A binder for this site has to solve a mixed problem. The target offers a patch of greasy side chains that wants to be buried away from water, and around and between them sit charged and polar groups that lose out if they are covered without a partner. The target is nucleoside 2-deoxyribosyltransferase, an enzyme that moves deoxyribose from one nucleobase to another, and the stretch used here may be only one of its domains. The binder is a nanobody, a single antibody domain that reaches its target mainly through three loops, CDR1 to CDR3, held up by a framework. The structures and the binding effects below are all computed, plausible perhaps, but not measured.

Target sequence: MNNNLIYICSPYRGEVERNLEYARELTRLALDNSFVPITPHLYLTQVVNDEDRRERERGMSAGKELLQHCKYILIGSRYGLSEGMLEEIKLAMQYEKIELAPSKDGKLIVVYGGQQE

Starting nanobody: QVQLQESGGGLVQAGGSLRLSCAASGNTSGILFTGWYRQAPGKEREFVAGITRFGRIFYADSVKGRFTISRDNAKNTVYLQMNSLKPEDTAVYYCAVLARLPGDPNRSEDYWGQGTQVTVSS

A model of the two together, with the target as the first chain:
């Protein structure tokens, strides 16, 4: 079975409308490249109160569960790194997810070129 | 299982520079991510810069262009070069690593240094 799920890692808190538009942009890019985007902050944030600590933790926990099932991650760092993104990046490293990034021609290319430490 | 030794903090005038070092020892082969964090009095700890085991680098927006993270694999040491320092950079700076647990490759934990004070006077 081919796993084309790609987790969209980008910010939500702060400039919410800007961040949601960026998340939509990354999601469209993934679709245009024949991936199945998983973008939890486009929908989970519609049903949890992000200002409530317990509800935020449940939403973040659900997102991390979804990340675990994705083969790929797309890290959108245009507007910096939030604490939630940092946690997801750390999990992606632990789960050995394949990172993709946009190229100039609108393709997604593998960023994995890991140097041995 | 990982021990971290931070150095390089101190007092500096605004506009000056400091270089922080984070030397790792112990079971360093399991390190997945090394990060610098800072905490000013009365504020929550915040991410500053980080580097993955593959060499991917991330910066907080507040330091981008002024701070540079780098790594010397032979010395198991990660550096934070801090230029154009501002009074608002005053904080205790912490090095932390995410490393796999021995005997359980599916689990990892954060290991933290004790912190080094950086003070930027106006």
């Amino acid at each position: 079975m081919n796993n084309n799920l790609i987790y969209i890692c980008s910010p939500y808190r702060g400039e919410v409308e800007r961040n949601l538009e960026y998340a939509r942009e990354l999601t469209r890019l993934a679709l245009d490249n024949s991936f199945v985007p998983i973008t939890p902050h486009l929908y989970l944030t519609q049903v949890v109160n992000d200002e409530d600590r317990r509800e935020r933790e449940r939403g973040m926990s659900a997102g991390k569960e979804l990340l675990q099932h994705c083969k790929y991650i797309l890290i959108g760092s245009r507007y910096g790194l939030s604490e939630g993104m940092l946690e997801e990046i750390k999990l992606a490293m632990q789960y050995e997810k394949i990172e993709l990034a946009p190229s100039k021609d609108g393709k997604l290319i593998v960023v994995y070129g890991g140097q041995q430490e | 299982q990982v021990q971290l030794q931070e150095s390089g903090g101190g007092l500096v005038q605004a506009g000056g520079s400091l270089r922080l070092s984070c030397a790792a020892s112990g079971n360093t082969s399991g390190i997945l991510f090394t990060g610098w964090y800072r905490q000013a009095p009365g504020k929550e700890r915040e991410f500053v810069a980080g580097i993955t085991r593959f060499g991917r680098i991330f910066y907080a927006d507040s330091v981008k262009g002024r701070f540079t993270i780098s790594r010397d694999n032979a010395k198991n040491t990660v550096y934070l070069q801090m230029n154009s320092l501002k009074p608002e950079d005053t904080a205790v700076y912490y090095c932390a690593v995410l490393a796999r647990l021995p005997g359980d490759p599916n689990r990892s934990e954060d290991y933290w240094g004790q912190g080094t004070q950086v003070t930027v006077s106006s």

Residues are numbered sequentially along each chain, not by an antibody scheme. On the target, helices supply L86, I89, K90, M93 and Q94, strands supply E99, V111 and Y112, and loops supply L81 and E96. In the starting model, the binder's F33 (CDR1), F47 (framework) and F58 (CDR2) cover the greasy part, while R56 (CDR2) pairs with target E99, and R100 and D110 (CDR3) pair with target E96 and K90. This nanobody is the first parent sequence; each variant is compared with the parent of the moment and replaces it only if it is predicted to bind better.

The first variant carries R53F and F58L in CDR2 and S108R in CDR3. The binding call is much weakened relative to the parent sequence, so the parent stays. In the parent, F58 sits against target I75, L81 and I89, S108 hydrogen-bonds to Q94, and R53 only grazes the target. The model cannot place any of the three new side chains reliably. One inference is that leucine, smaller and without a ring, fills the greasy patch less well than F58, but the three edits are not separated.

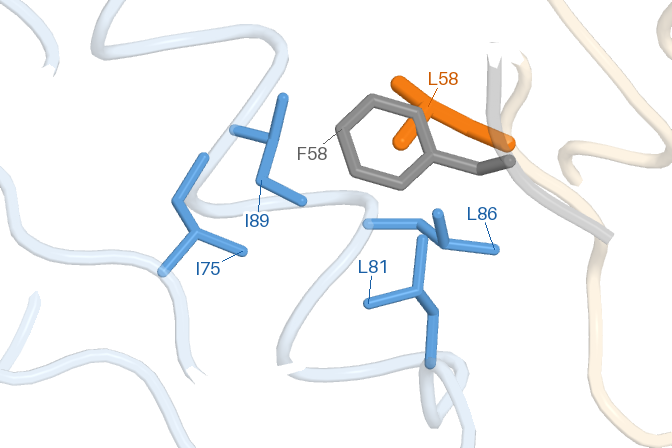
F58L in close-up, with the old side chain gray, the new one orange, and target residues I75, L81, L86 and I89 blue. Here and below, any dashes link polar atoms that lie close in one sampled model; the text counts only contacts that most of the models share.

The next variant is T52L alone, in CDR2. Checked in silico, it looks like a downgrade, and the parent sequence is kept. T52 touches target M93; L52 keeps that contact and adds I89. On paper this is a gain in greasy contact, so the contacts do not explain the predicted loss.

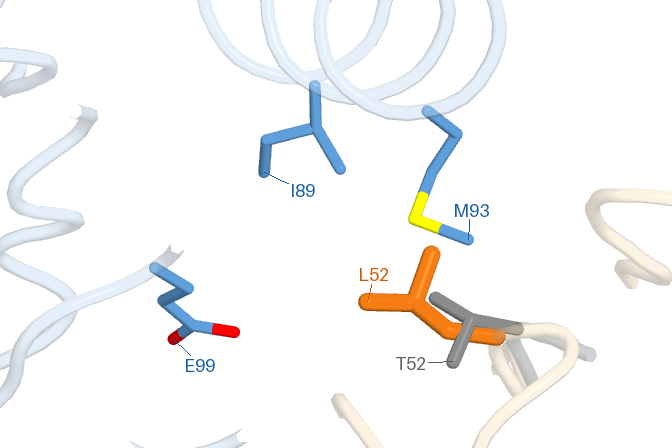
T52L in close-up, with target residues I89, M93 and E99.

Now T52L returns together with F58E in CDR2 and L98Q in CDR3. If these edits were made, binding would probably be badly compromised, and the parent sequence stands. E58 keeps only L81 of the three contacts F58 had. Q98 stays against target K90, as L98 was, and its side chain adds a hydrogen bond to the K90 backbone. The pose shifts, and R100 gains a hydrogen bond to the backbone of M93, while L32 loses Q94 and F33 loses K90. A likely contributor is the negative charge of E58, which suits a greasy patch poorly.

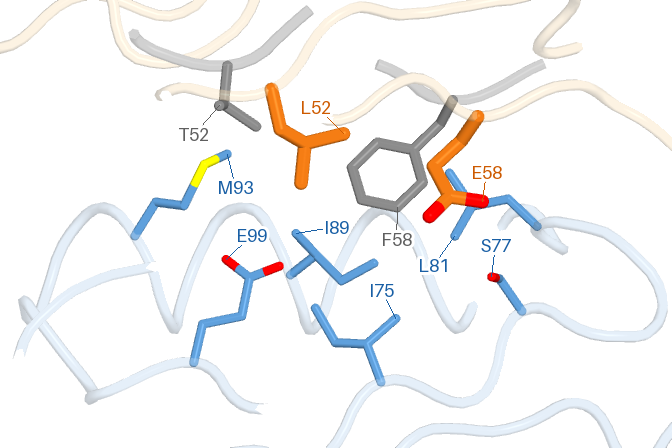
F58E and T52L in close-up, with target residues I75, S77, L81, I89, M93 and E99.

T52L appears again, this time with S108V and D110S in CDR3. Logged against the parent sequence, the set is predicted to be better, and all three edits carry forward. V108 rests on target K90, M93 and Q94, and its backbone hydrogen-bonds to Q94, where S108 met Q94 alone. S110 gives up the salt bridge D110 made with K90, and L52 now only brushes M93. The pose shifts: the side chain of Y37 hydrogen-bonds to the backbone of L81, and R45 forms a salt bridge with E83. Perhaps the added greasy contact at 108 helps repay the lost charge pair, but the credit belongs to the set.

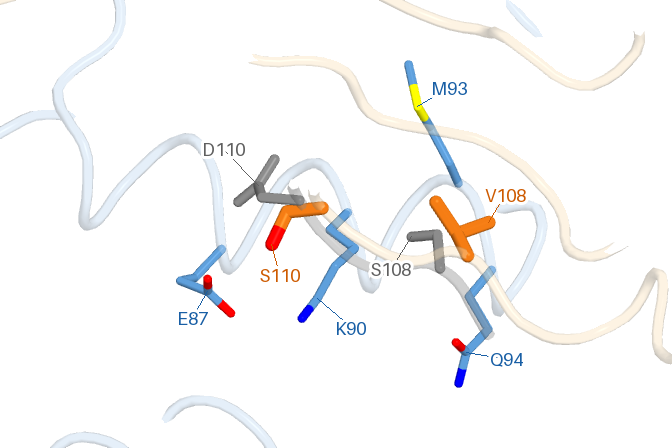
S108V and D110S in close-up, the old binder laid onto the new pose, with target residues E87, K90, M93 and Q94.

Against this new parent comes a variant with F58Q in CDR2 and R100Y and N106Y in CDR3. The binding call is much weakened relative to the parent sequence, which is retained. F58 lay on target S77 and L81; Q58 touches S77 and R78 instead. Y100 swaps a hydrogen bond to the M93 backbone for contacts with Y112, and Y106 settles on E96. R53 even gains a salt bridge with E99, yet V108 loses its backbone hydrogen bond to Q94 and its hold on K90. Polar Q58 leaving the greasy L81 may be part of the cost.

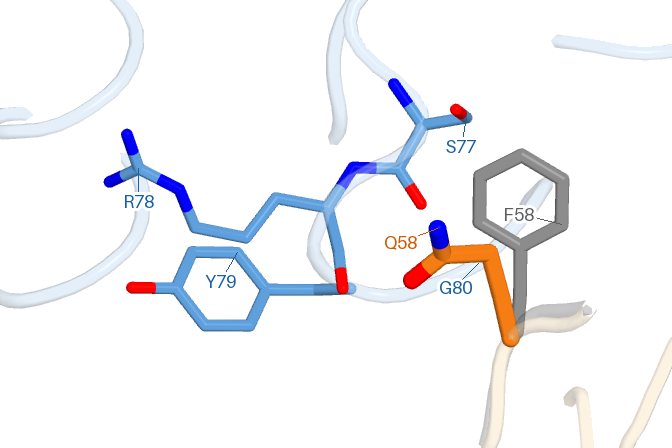
F58Q in close-up, the old binder laid onto the new pose, with target residues S77, R78, Y79 and G80.

Next is L98F alone, in CDR3. Checked in silico, it looks like a large downgrade, and the parent sequence is unchanged. L98 nestles against target L86, I89 and K90; F98 keeps K90, picks up M93 and loses the other two. The pose shifts, and Y37 loses its bond to the L81 backbone and R45 its salt bridge with E83. The inference is one of size: the bulkier ring does not seem to fit where leucine does.

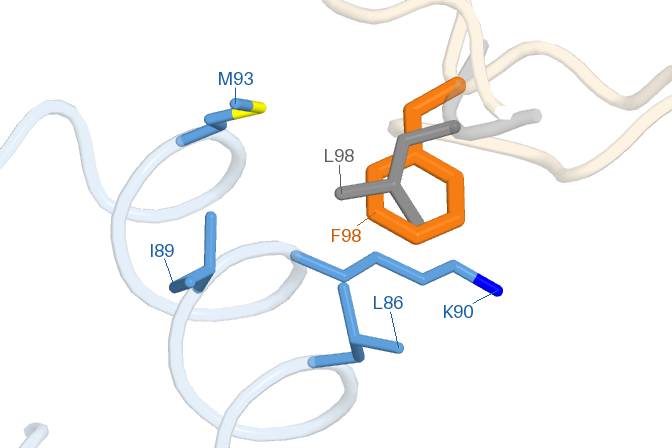
L98F in close-up, with target residues L86, I89, K90 and M93.

The same position then takes a smaller side chain, L98V, again alone. If this edit were made, binding would probably be badly compromised, so L98 remains in the parent sequence. The model gives V98 no dependable position against L86, I89 and K90. Valine is greasy too, so greasiness alone is evidently not enough; it is shorter than leucine and may not fill the space.

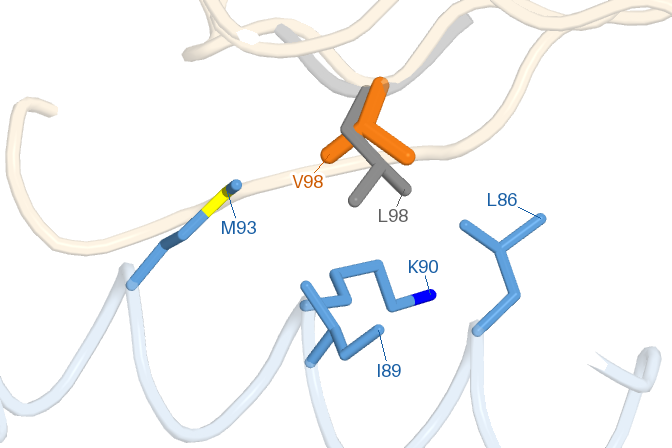
L98V in close-up, with target residues L86, I89, K90 and M93.

L98F comes back with I57T in CDR2 and V108A in CDR3. Logged against the parent sequence, the variant is predicted to be far worse, and none of it is kept. Neither I57 nor T57 holds a steady target contact. F98 is left with K90 only, and A108 with Q94 only, its backbone hydrogen bond gone. As with L98F alone, Y37 and R45 lose their bonds to L81 and E83. The bulk of F98 probably matters here too, though the share of V108A cannot be told.

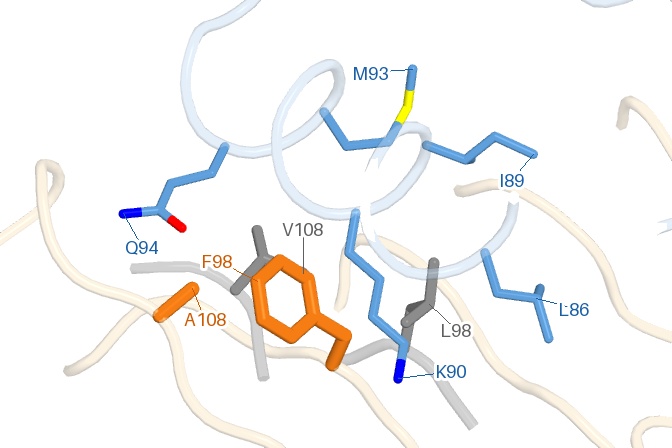
L98F and V108A in close-up, with target residues L86, I89, K90, M93 and Q94.

Another variant pairs L98F with F58L in CDR2 and R107M in CDR3. The binding call is much weakened relative to the parent sequence, which stands. F58 had covered S77 and L81, L98 had covered L86, I89 and K90, and R107 had merely grazed Q94. None of the three replacements settles into a reliable position. L98F is predicted to be costly by itself, so it may account for much of this; the other two cannot be judged.

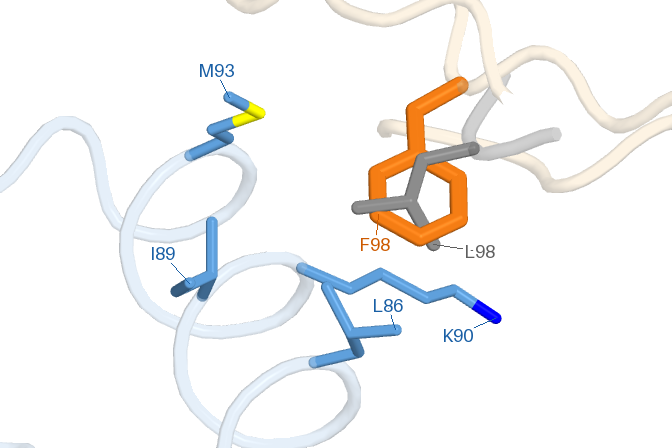
L98F in close-up, with target residues L86, I89, K90 and M93.

F33L follows as a single edit in CDR1. Checked in silico, it looks like a large downgrade, and F33 stays in the parent sequence. F33 lies against target L81 and L86. L33 reaches the same two and M93, but only lightly. Both residues are greasy, so the likely difference is the ring, whose broader surface covers more of the patch.

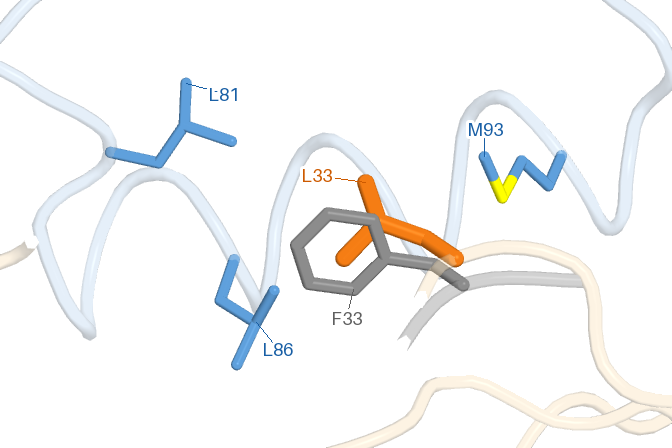
F33L in close-up, with target residues L81, L86 and M93.

A wider change combines L52T and F54I in CDR2 with R100Y in CDR3. If these edits were made, binding would probably be badly compromised, and the parent sequence holds. T52 and I54 make no steady contact, whereas F54 had rested on target Y112. Y100 touches M93 but loses the hydrogen bond R100 made to its backbone. E109 does gain a salt bridge with K90, but F58 loses L81 and V108 loses Q94. Isoleucine has no ring to set against Y112, which may be one part of the loss.

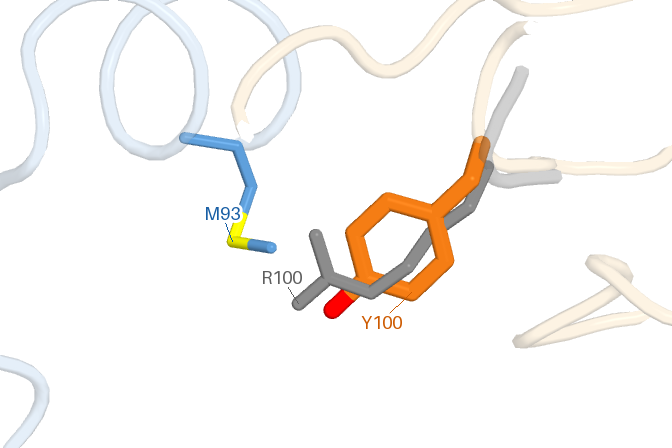
R100Y in close-up, the old binder laid onto the new pose, with target residue M93.

The following variant holds L32I in CDR1 and N106Q and S110H in CDR3. Logged against the parent sequence, it is predicted to be far worse and is not adopted. I32 keeps the contact L32 had with target M93. Q106 gains a hydrogen bond to E96, and H110 lies on L86, E87 and K90, where S110 only skimmed the last two. Contacts are gained and none is clearly lost, so they do not explain the result.

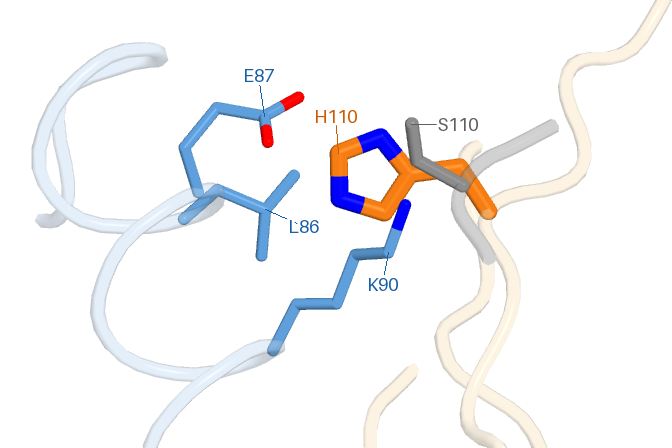
S110H in close-up, with target residues L86, E87 and K90.

Position 32 changes again in L32R, joined by R100K and R107N in CDR3. The binding call is much weakened relative to the parent sequence, which is kept. R32 holds M93 and reaches Y112. K100 loses the hydrogen bond to the M93 backbone and touches nothing steadily, nor does N107. R56 also loses its salt bridge with target E99. That lost charge pair is a plausible part of the cost, though no single edit can be blamed.

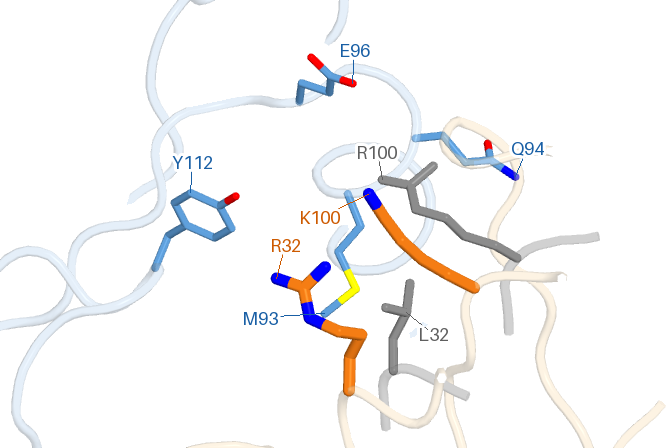
L32R and R100K in close-up, with target residues M93, Q94, E96 and Y112.

F54R, in CDR2, is tried alone. Checked in silico, it looks like an upgrade, and R54 enters the parent sequence. Both F54 and R54 lie against target Y112, and L98 gains contact with M93. Arginine can interact well with an aromatic ring while being far more at ease in water than phenylalanine, which may be the advantage, although the contacts at this position hardly change.

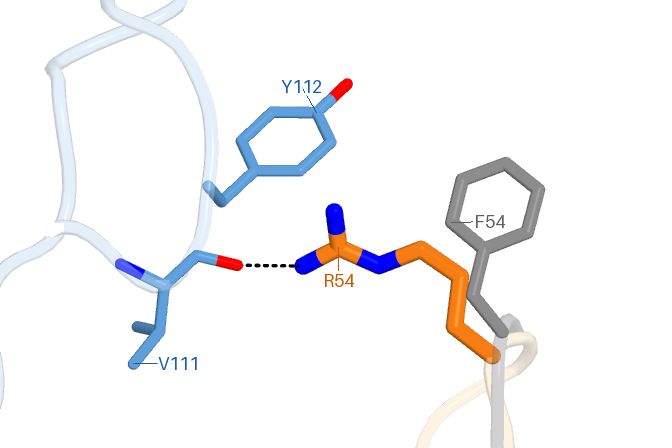
F54R in close-up, with target residues V111 and Y112.

To this parent are added T28I in CDR1, L52I in CDR2 and N106D in CDR3. If these edits were made, binding would probably be improved, and all three carry forward. I28 touches the target no more steadily than T28 did. I52 rests on L81, where L52 barely met M93, and D106 still only grazes Q94. R53 now contacts M93 and Y112 and forms a salt bridge with E99, taking over from R56, which loses its own. L98 gives up I89 and M93. The firmer seat of R53 may help, but the three edits are not separated.

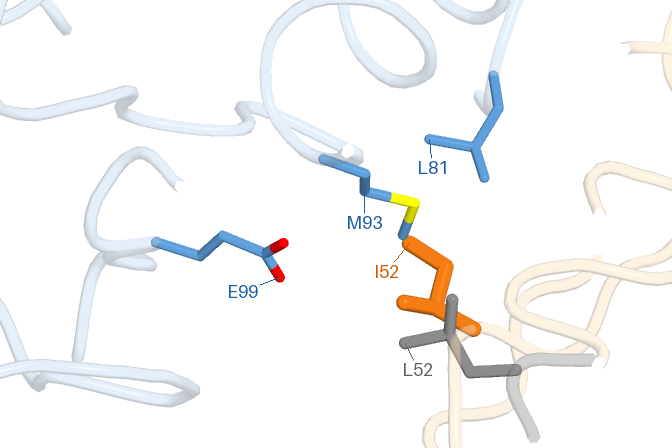
L52I in close-up, with target residues L81, M93 and E99.

Next, I52A in CDR2 is combined with L98A and R107L in CDR3. Logged against the parent sequence, the variant is predicted to be far worse, and nothing is carried over. I52 loses L81, and A52 merely skims Y112, G113 and G114. L98 had lain on L86 and K90; A98 lightly meets I109, V110 and V111 instead. L107 finds P102 and K104. The pose shifts, and Y37 loses its bond to the L81 backbone. Alanine is probably too small to replace the greasy bulk lost at 52 and 98.

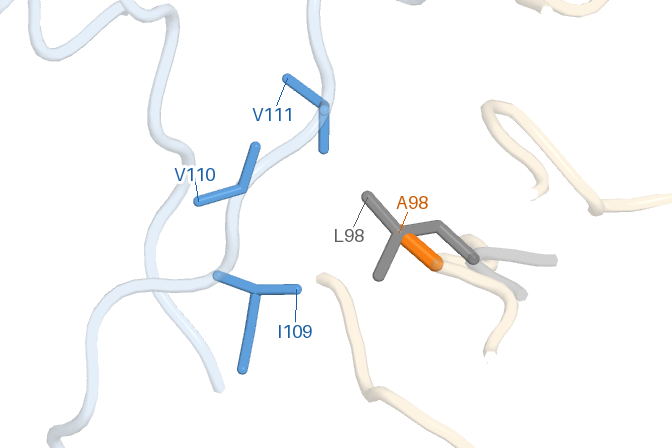
L98A in close-up, the old binder laid onto the new pose, with target residues I109, V110 and V111.

V108I, in CDR3, is a single edit. The binding call is roughly unchanged relative to the parent sequence, so V108 stays. I108 keeps everything V108 had: contact with target K90, M93 and Q94, and the backbone hydrogen bond to Q94. R100 loses its hydrogen bond to the M93 backbone, with no clear predicted penalty. The extra carbon seems to be tolerated without adding much.

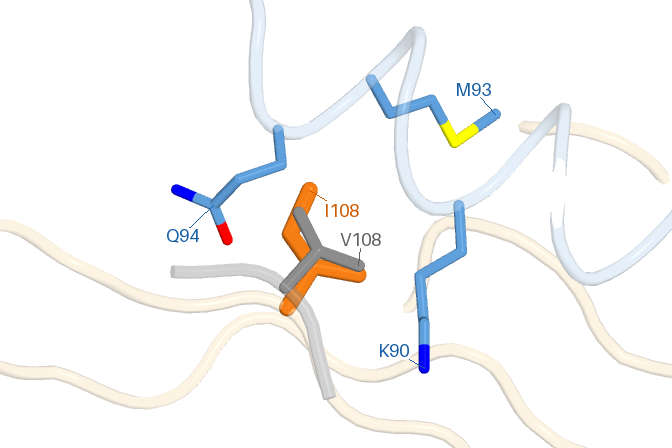
V108I in close-up, with target residues K90, M93 and Q94.

Then R53Y and R56Y in CDR2 join D106Y in CDR3. Checked in silico, this looks like a large downgrade, and the parent sequence is kept. Y53 holds on to target Y112 but loses M93 and the salt bridge with E99. Y56 spreads over A101 and I109 as well as V111, the one contact R56 had, while Y106 only grazes Q94 and E96. I52 also loses L81. Tyrosine carries no positive charge to pair with E99, a likely part of the loss.

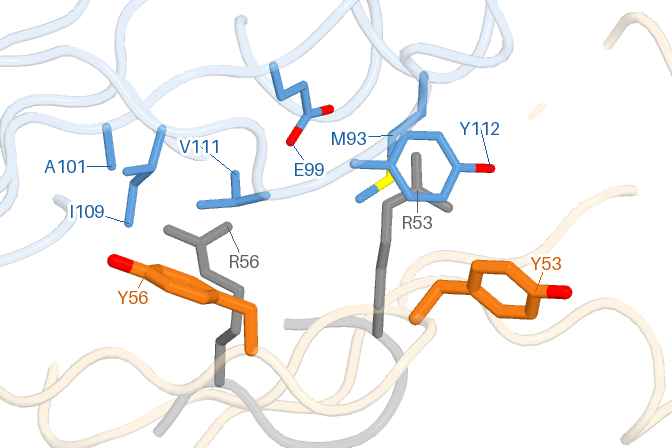
R56Y and R53Y in close-up, with target residues M93, E99, A101, I109, V111 and Y112.

With the series complete, the best design is the parent that took in T28I, L52I and N106D. Compared with the starting nanobody it carries T28I, T52I, F54R, N106D, S108V and D110S, and it is predicted to bind far better.

Final nanobody: QVQLQESGGGLVQAGGSLRLSCAASGNISGILFTGWYRQAPGKEREFVAGIIRRGRIFYADSVKGRFTISRDNAKNTVYLQMNSLKPEDTAVYYCAVLARLPGDPDRVESYWGQGTQVTVSS

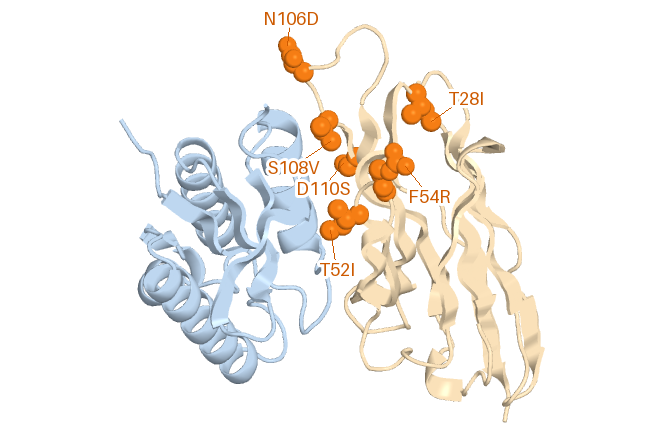
The whole final complex, with the target pale blue, the binder pale orange, and the side chains that differ from the start shown as orange spheres.

What does this target want from a binder? The predictions favor, first, a greasy core of the right shape. Position 98 has the clearest evidence: leucine, set against target L86 and K90, is preferred, and phenylalanine and valine each fail alone, so both extra bulk and missing bulk are to be avoided. Position 33 wants phenylalanine over L81 and L86, since leucine alone is much worse. Position 58 also appears to want phenylalanine near L81; leucine, glutamate and glutamine all sit in much weaker variants, though always in company.

Around that core, position 108 suits a medium-sized greasy side chain, with valine and isoleucine about equal beside K90, M93 and Q94. Position 52 is less certain: isoleucine arrives in an improved set, but leucine is worse alone at the start and then part of a better set, so its value seems to depend on its surroundings.

At the charged and aromatic edge, arginine at 54 beats phenylalanine in a clean comparison, lying against Y112. Arginine at 53 can pair with E99, and the sets that replace it with phenylalanine or tyrosine do badly. That salt bridge is not enough by itself, because it also forms in a much weaker variant. Arginine at 100 is the cautious choice, as tyrosine and lysine appear only in losing sets, yet its hydrogen bond to M93 can vanish without clear harm. Serine at 110 and aspartate at 106 both came in with improved sets, so their own shares are unknown; the bulkier side chains tried there, histidine at 110 and glutamine or tyrosine at 106, appear only in weaker ones. Above all, the predictions warn against counting contacts: several variants gain them and are still expected to bind worse.